# Shaping a minibinder against a tetratricopeptide repeat protein

The starting design is a 91-residue minibinder that lays its first helix across the helices of its target, a tetratricopeptide repeat-containing protein from Fodinibius.

Target sequence: MGQKTDQLCERGRSFLEKGNYEQALRLFNQVLNREPNNKEALKNKVLIKISEAPREEAKESLQFALKQLPEDDELHEIAGSFHINNKDVNTGIKHLKRSIQLNGNNELAHYGLGIISANHRSDHARAIEHFSKAIKQNAEFTEAFFNRGCSYLMEDQTDKARQDLITARELGHPDAEDILEKYFAEE

Starting design: SRSPGGFRPEIENNLYRRARALFLLKELLKLVEEGKDKEEAERIFDQIVKLAKEVKEDPEGFVVILRLAMKRNKDNPKAIEALERLIEEVR

The predicted pose of the binder on its target:
Amino acid sequence: MGQKTDQLCERGRSFLEKGNYEQALRLFNQVLNREPNNKEALKNKVLIKISEAPREEAKESLQFALKQLPEDDELHEIAGSFHINNKDVNTGIKHLKRSIQLNGNNELAHYGLGIISANHRSDHARAIEHFSKAIKQNAEFTEAFFNRGCSYLMEDQTDKARQDLITARELGHPDAEDILEKYFAEE
Amino acid sequence: SRSPGGFRPEIENNLYRRARALFLLKELLKLVEEGKDKEEAERIFDQIVKLAKEVKEDPEGFVVILRLAMKRNKDNPKAIEALERLIEEVR
Repeated sequence: MGQKTDQLCERGRSFLEKGNYEQALRLFNQVLNREPNNKEALKNKVLIKISEAPREEAKESLQFALKQLPEDDELHEIAGSFHINNKDVNTGIKHLKRSIQLNGNNELAHYGLGIISANHRSDHARAIEHFSKAIKQNAEFTEAFFNRGCSYLMEDQTDKARQDLITARELGHPDAEDILEKYFAEE
Repeated sequence: SRSPGGFRPEIENNLYRRARALFLLKELLKLVEEGKDKEEAERIFDQIVKLAKEVKEDPEGFVVILRLAMKRNKDNPKAIEALERLIEEVR
């Protein structure tokens, strides 16, 4: 919008990176007073509220942001993750699918559907498909490699699981070595 | 606090917990088949149940593992008994 709004966003980002959420919120609220549909301010306010505020307050912030930007794929991905973590899996799925409809290359939305398929529906074949789409968009998506490896284990596809878990270890996943040692220990 | 630039909560899941349970199940069935170390087998049984009860959304992921193990051990009555006990405790 204006130079002032850009400066407020930049300062808000700086406070966010330092973990000063109260000051970051103050600055993002000033941005929203000037530009109620500013994507960065809406997104960061939602993320801060999800992390720091009571669940219902975070939900209200998310609902407000989606009202301002109803076709934003990133906000739908955030909404999907929020609802899944708050035990509203069906609403979470709806948002993640909407995110992908809006942007088919949203690797976080594909990853989220992968987690739902594997964790909530025990459908590891579909989970592997979604994790693979996430990896195609981000070849260094550590968590997607790790969890695709876990889904390959559940499908008894041990060679593919080993390959994914080795990749996850190389990318720095903290739990990949534990599974490699326990499941793939060699004499 | 969060890493700089990485301010996104992860989606909670039990996939790592289930992978650990798969390993424990392998060890349990080995001990049951050998007929040795009955106390260790019961400790591993309790660990699997504990991991399964930490699942918040759907325990059926563990039940699928247990049923596949029953199919693979259909000729071992002690393994089948242990697996049936596990399914009953998990559900």

In the binder's opening loop, F7 rests among target L16, Y21 and L47, while R8 forms salt bridges with target E74 and E77. Along helix 1, binder I11, L15, Y16, L22 and F23 meet a surface running from target S81 to K182. Helix 3 reaches target M154 and D156.

All structures and outcomes here are computed, and none has been checked by experiment. Each trial alters the parent sequence, meaning the best design so far, and is compared with it.

## Trial 1: L68R

Binder L68, in helix 3, only grazes target M154. With arginine here, predicted affinity increases greatly, and the change is kept. R68 hydrogen-bonds to the backbone of target M154 and forms a salt bridge with target E155. Its long, charged side chain probably exploits polar partners that leucine cannot.

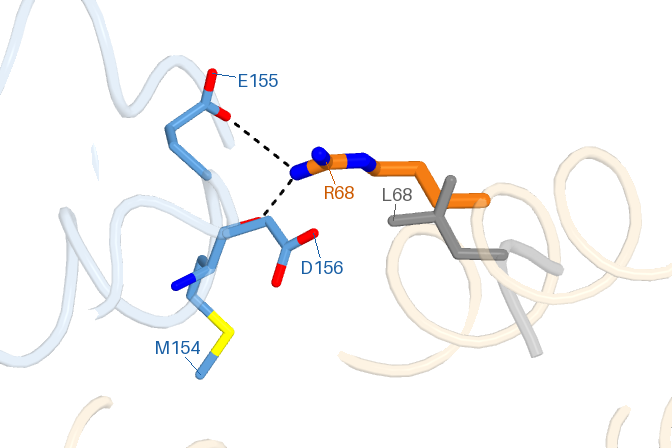
L68R beside target M154, E155 and D156, with the old side chain gray, the new one orange and target residues blue. Throughout, dashed lines are the polar contacts of just the one model drawn; the discussion ignores those that don't recur across predictions.

## Trial 2: E10H and L15N

In helix 1, binder E10 makes a backbone hydrogen bond to target N85 and sits near the similarly charged target E143. Binder L15 nestles against target A118, N119, N147 and C150.

The modelled interface deteriorates sharply, so both changes are dropped. Binder H10 keeps the backbone bond, while N15 hydrogen-bonds to target N147 and still touches C150. Lost nonpolar packing at position 15 may be the cost, though the two effects cannot be separated.

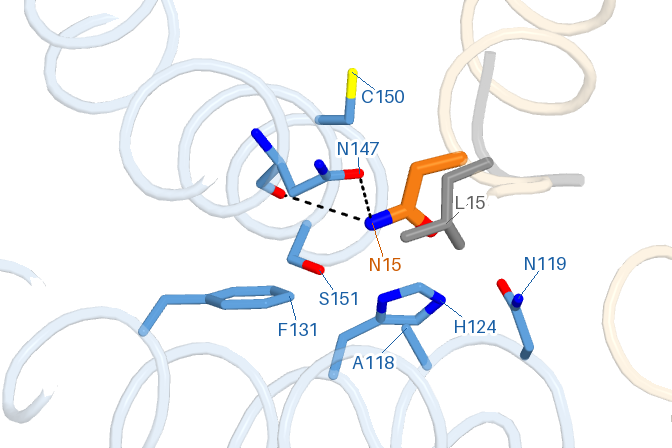
L15N among target A118, N119, N147 and C150.

## Trial 3: K56Y

Binder K56 lies in a loop, without a lasting target contact. Tyrosine is expected to enhance affinity and joins the parent sequence. It only brushes target S122 and M154, but binder R18 now engages both, and binder N14 gains a hydrogen bond to target N119. The benefit may therefore be indirect.

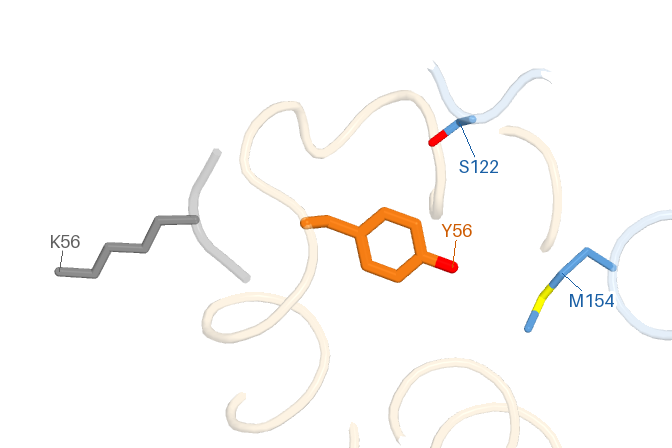
K56Y near target S122 and M154, with the old binder overlaid on the new pose.

## Trial 4: P4I and N13V

Binder P4, in the opening loop, currently has no regular partner, while N13 in helix 1 lies against target I115 and N119. Predicted binding is much weaker, and the pair is discarded. The binder can no longer be placed reliably, so contacts offer no explanation.

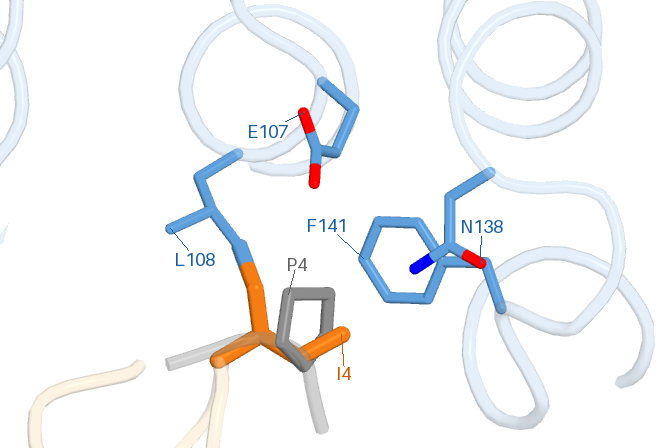
P4I with target E107, L108, N138 and F141.

## Trial 5: K26G

Binder K26, in helix 1, leans on target Y183 and hydrogen-bonds to its backbone. Predicted affinity decreases with glycine, so lysine stays. Both contacts vanish, although binder F23 gains a backbone bond to target Y183. Glycine lacks the reach of lysine and may also loosen the helix.

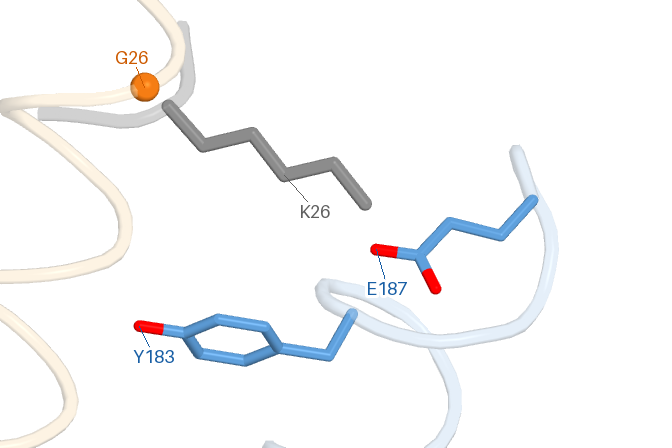
K26G beside target Y183 and E187.

## Trial 6: L15F

Binder L15 sits against target A118, N147 and C150. Phenylalanine leaves predicted binding essentially unchanged, and leucine is retained. The ring keeps those partners and adds target I115, N119 and F131. This site seems to accommodate a larger nonpolar group without rewarding it.

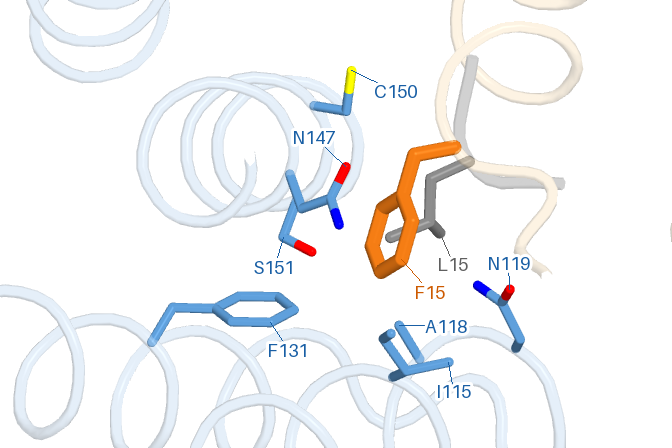
L15F among target I115, A118, F131, N147 and C150.

## Trial 7: P4M

Methionine replaces binder P4, still without a consistent partner. The modelled interface is about as good as before, and the parent sequence stands. Methionine finds no lasting contact either, which may explain the indifference.

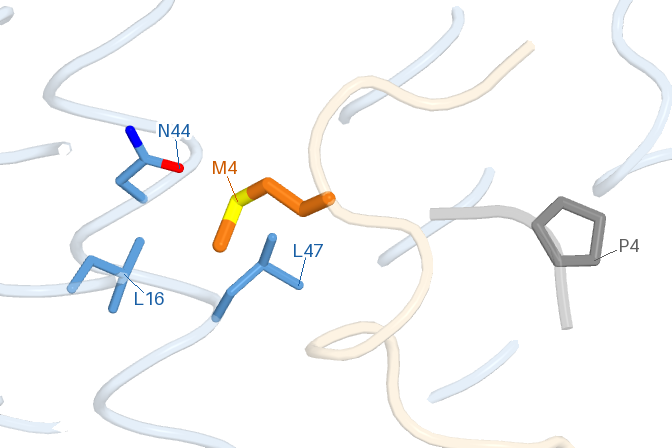
P4M with target L16, N44 and L47, the old binder overlaid on the new pose.

## Trial 8: I11V and E12N

Early in helix 1, binder I11 touches target S81 and I115, and binder E12 makes a backbone hydrogen bond to target N85. Together the changes are expected to reduce affinity, and neither is kept. V11 adds contact with target I84, and N12 adds a hydrogen bond to target N85, so the contacts do not explain the decline.

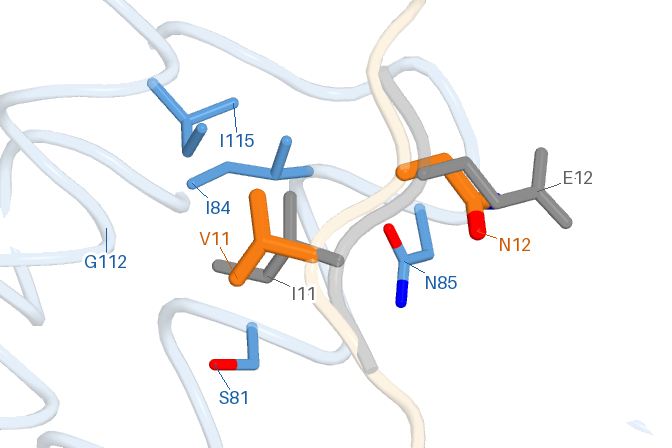
I11V and E12N near target S81, I84, N85 and I115.

## Trial 9: I11H and R20Q

Binder I11 rests on target S81 and I115, while R20, further along helix 1, skims target D178. The modelled interface improves, and both changes enter the parent sequence.

The binder shifts. H11 meets target I84 and makes a backbone hydrogen bond to target N119, while Q20 still only skims target D178. In the loop, binder G5 and G6 gain backbone bonds to target S81 and N85, as binder F7 leaves target Y21 and L47 and R8 loses its salt bridge to target E77. The reseated loop may be the advantage, but neither change can take sole credit.

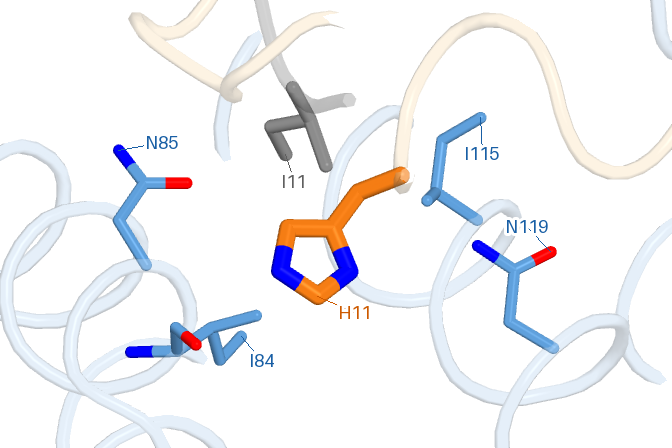
I11H near target I84, N85, I115 and N119, with the old binder overlaid on the new pose.

## Trial 10: H11V

Valine replaces binder H11, which contacts target I84 and N119. Predicted binding is weaker, so histidine remains. V11 settles against target S81, I84, G112 and I115, and the pose moves again. Binder R8 regains salt bridges to target E74 and E77, but binder P4 leaves target F141 and E143, and G5 loses its bond to target S81. This suggests that histidine supports the more favorable loop arrangement.

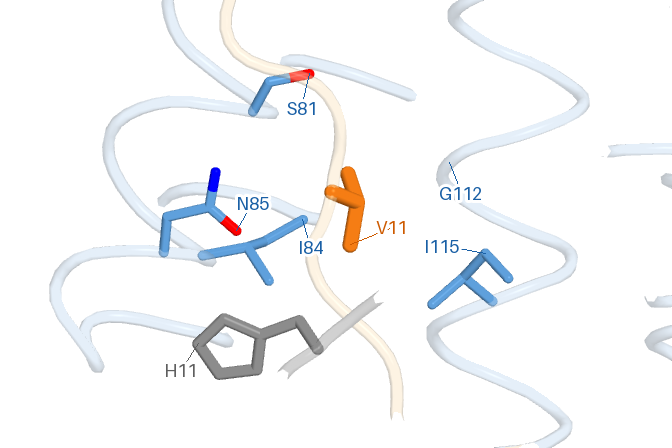
H11V among target S81, I84, G112 and I115, with the old binder overlaid on the new pose.

## Trial 11: R8T and N14T

Binder R8, in the loop, lies against target N85 and makes a backbone bond to it. Binder N14, in helix 1, touches target N119. Predicted affinity decreases, and the pair is set aside. The threonines preserve those contacts, yet binder L15 loses target C150, and binder R18 loses target S122 and M154. The cost may come from disturbing these neighbors.

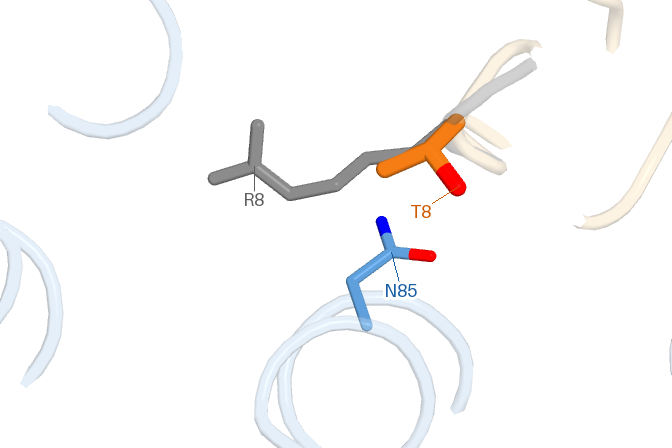
R8T beside target N85.

## Trial 12: P4I and F23E

Binder P4 now rests on target F141 and E143. In helix 1, F23 lies against target K182 and Y183, with a backbone bond to the latter. The modelled interface deteriorates severely, and neither change is kept. No dependable pose emerges. Replacing an aromatic face with a charge could be costly, but so could P4I, which was also present in trial 4.

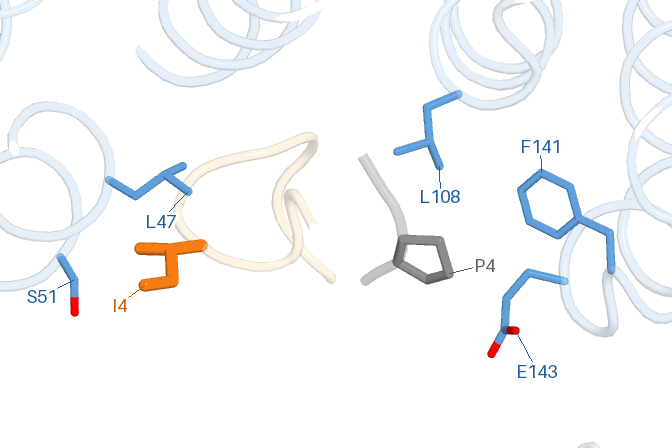
P4I near target F141 and E143, with the variant overlaid on the earlier design's pose.

## Trial 13: L22Q

Binder L22, in helix 1, fits against target L153, M154 and Y183. Glutamine is expected to reduce affinity greatly, so leucine stays. The binder's placement becomes uncertain, plausibly because a polar amide is a poor match for this hydrophobic patch.

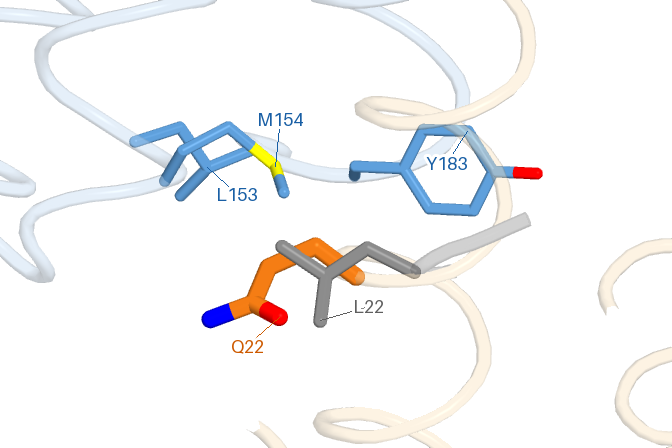
L22Q beside target L153, M154 and Y183.

## Trial 14: E12D and N14D

Binder E12 now touches and hydrogen-bonds to target Y111, while binder N14 meets target N119. With two aspartates, predicted binding is far weaker, and the parent sequence stands. D14 keeps its contact, but D12 loses target Y111 and only grazes N119. Binder P4 and G5 lose contacts too. Shorter reach at position 12 may contribute, as may the added charge at 14.

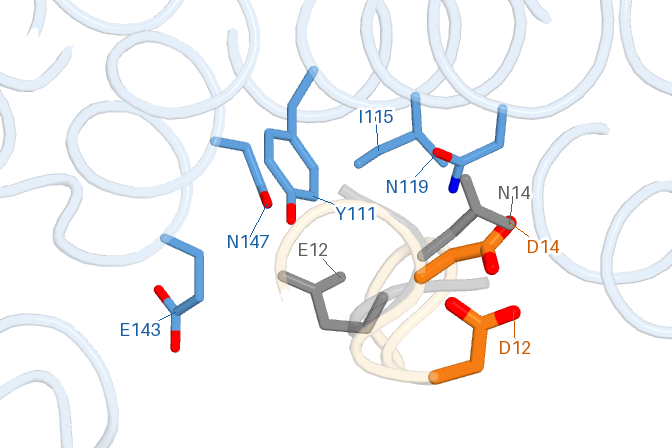
E12D and N14D near target Y111, I115 and N119.

## Trial 15: R18D and E57R

Binder R18, in helix 1, hydrogen-bonds to target S122 and the backbone of A118 and N119, and lies against target M154. Binder E57, in a loop, hydrogen-bonds to target H120.

Predicted affinity decreases steeply, and both charge reversals are rejected. The pose shifts, D18 retains only target M154, and R57 has no stable partner. Aspartate cannot donate arginine's hydrogen bonds, a likely cost, though the lost bond at position 57 may also matter.

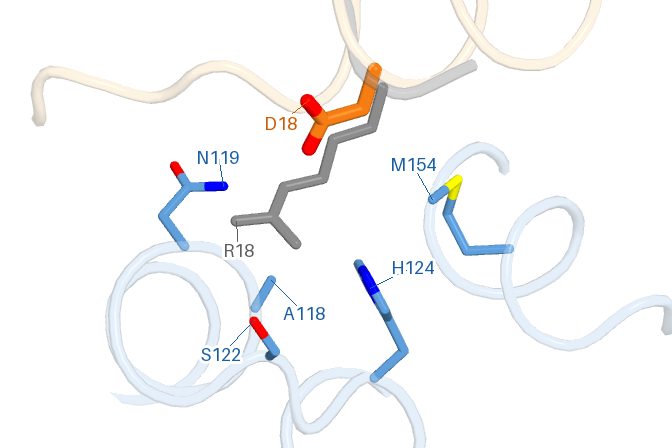
R18D among target A118, N119, S122 and M154.

## Trial 16: H11W and F23Q

Binder H11 contacts target I84 and N119, and binder F23 contacts target K182 and Y183. The modelled interface deteriorates greatly, so both changes are dropped. W11 spreads over a patch including target I84, L96 and Y111, but lacks the backbone bond to N119. Q23 keeps its neighbors but loses its backbone bond, and binder A19 and L22 also release target Y183. These losses may outweigh the extra packing, though neither change is tested alone.

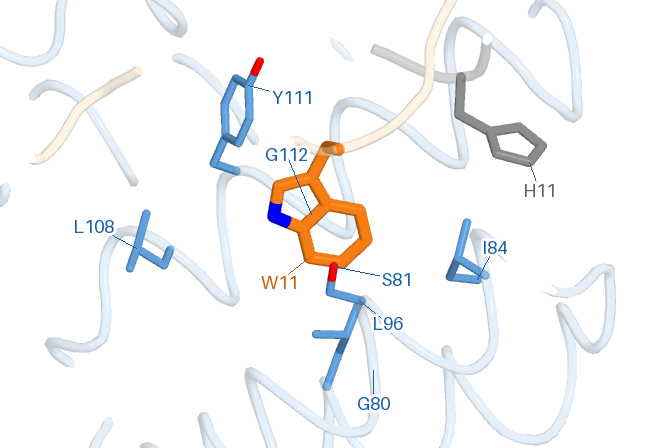
H11W among target S81, I84, L96 and Y111, with the old binder overlaid on the new pose.

## Trial 17: R68M

Binder R68 bonds to the backbone of target M154 and pairs with target E155. Predicted binding is much weaker with methionine, and arginine is retained. M68 holds no lasting contact. Like leucine, it is nonpolar, suggesting that this position depends on charge and hydrogen bonding.

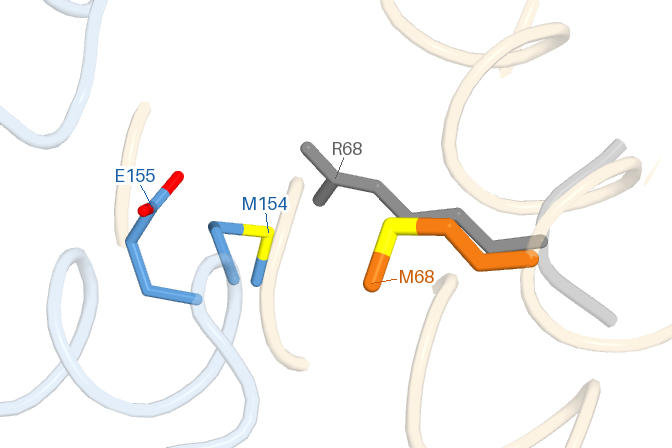
R68M beside target M154 and E155.

## What this target wants from a binder

The best design carries I11H, R20Q, K56Y and L68R. Its interface is confidently modelled, and its predicted binding is much stronger than that of the starting design.

Final design: SRSPGGFRPEHENNLYRRAQALFLLKELLKLVEEGKDKEEAERIFDQIVKLAKEVYEDPEGFVVILRRAMKRNKDNPKAIEALERLIEEVR

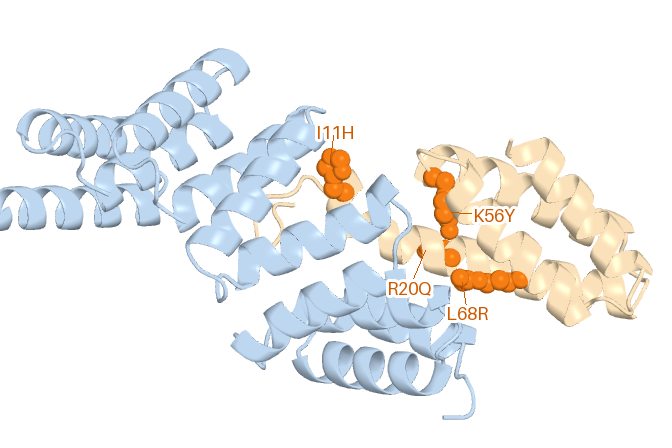
The final complex, with the target pale blue, the binder pale orange and side chains that differ from the start as orange spheres.

The predictions most clearly favor arginine at binder position 68, facing target E155 and the M154 backbone, and leucine at 22, against target L153, M154 and Y183. They also prefer histidine to valine at binder position 11, lysine to glycine at 26, and tyrosine to lysine at 56. Position 15 accepts either leucine or phenylalanine.

Paired changes argue more tentatively for keeping binder R18 as a hydrogen-bond donor, E12 within reach of target Y111, and an aromatic F23 against target K182 and Y183. Binder Y16 hydrogen-bonds to target D178 but is never varied.

The predictions disfavor polar replacements at the binder's hydrophobic positions 22 and, less certainly, 15 and 23, as well as nonpolar side chains at 68. Extra bulk and extra contacts do not by themselves improve the modelled interface.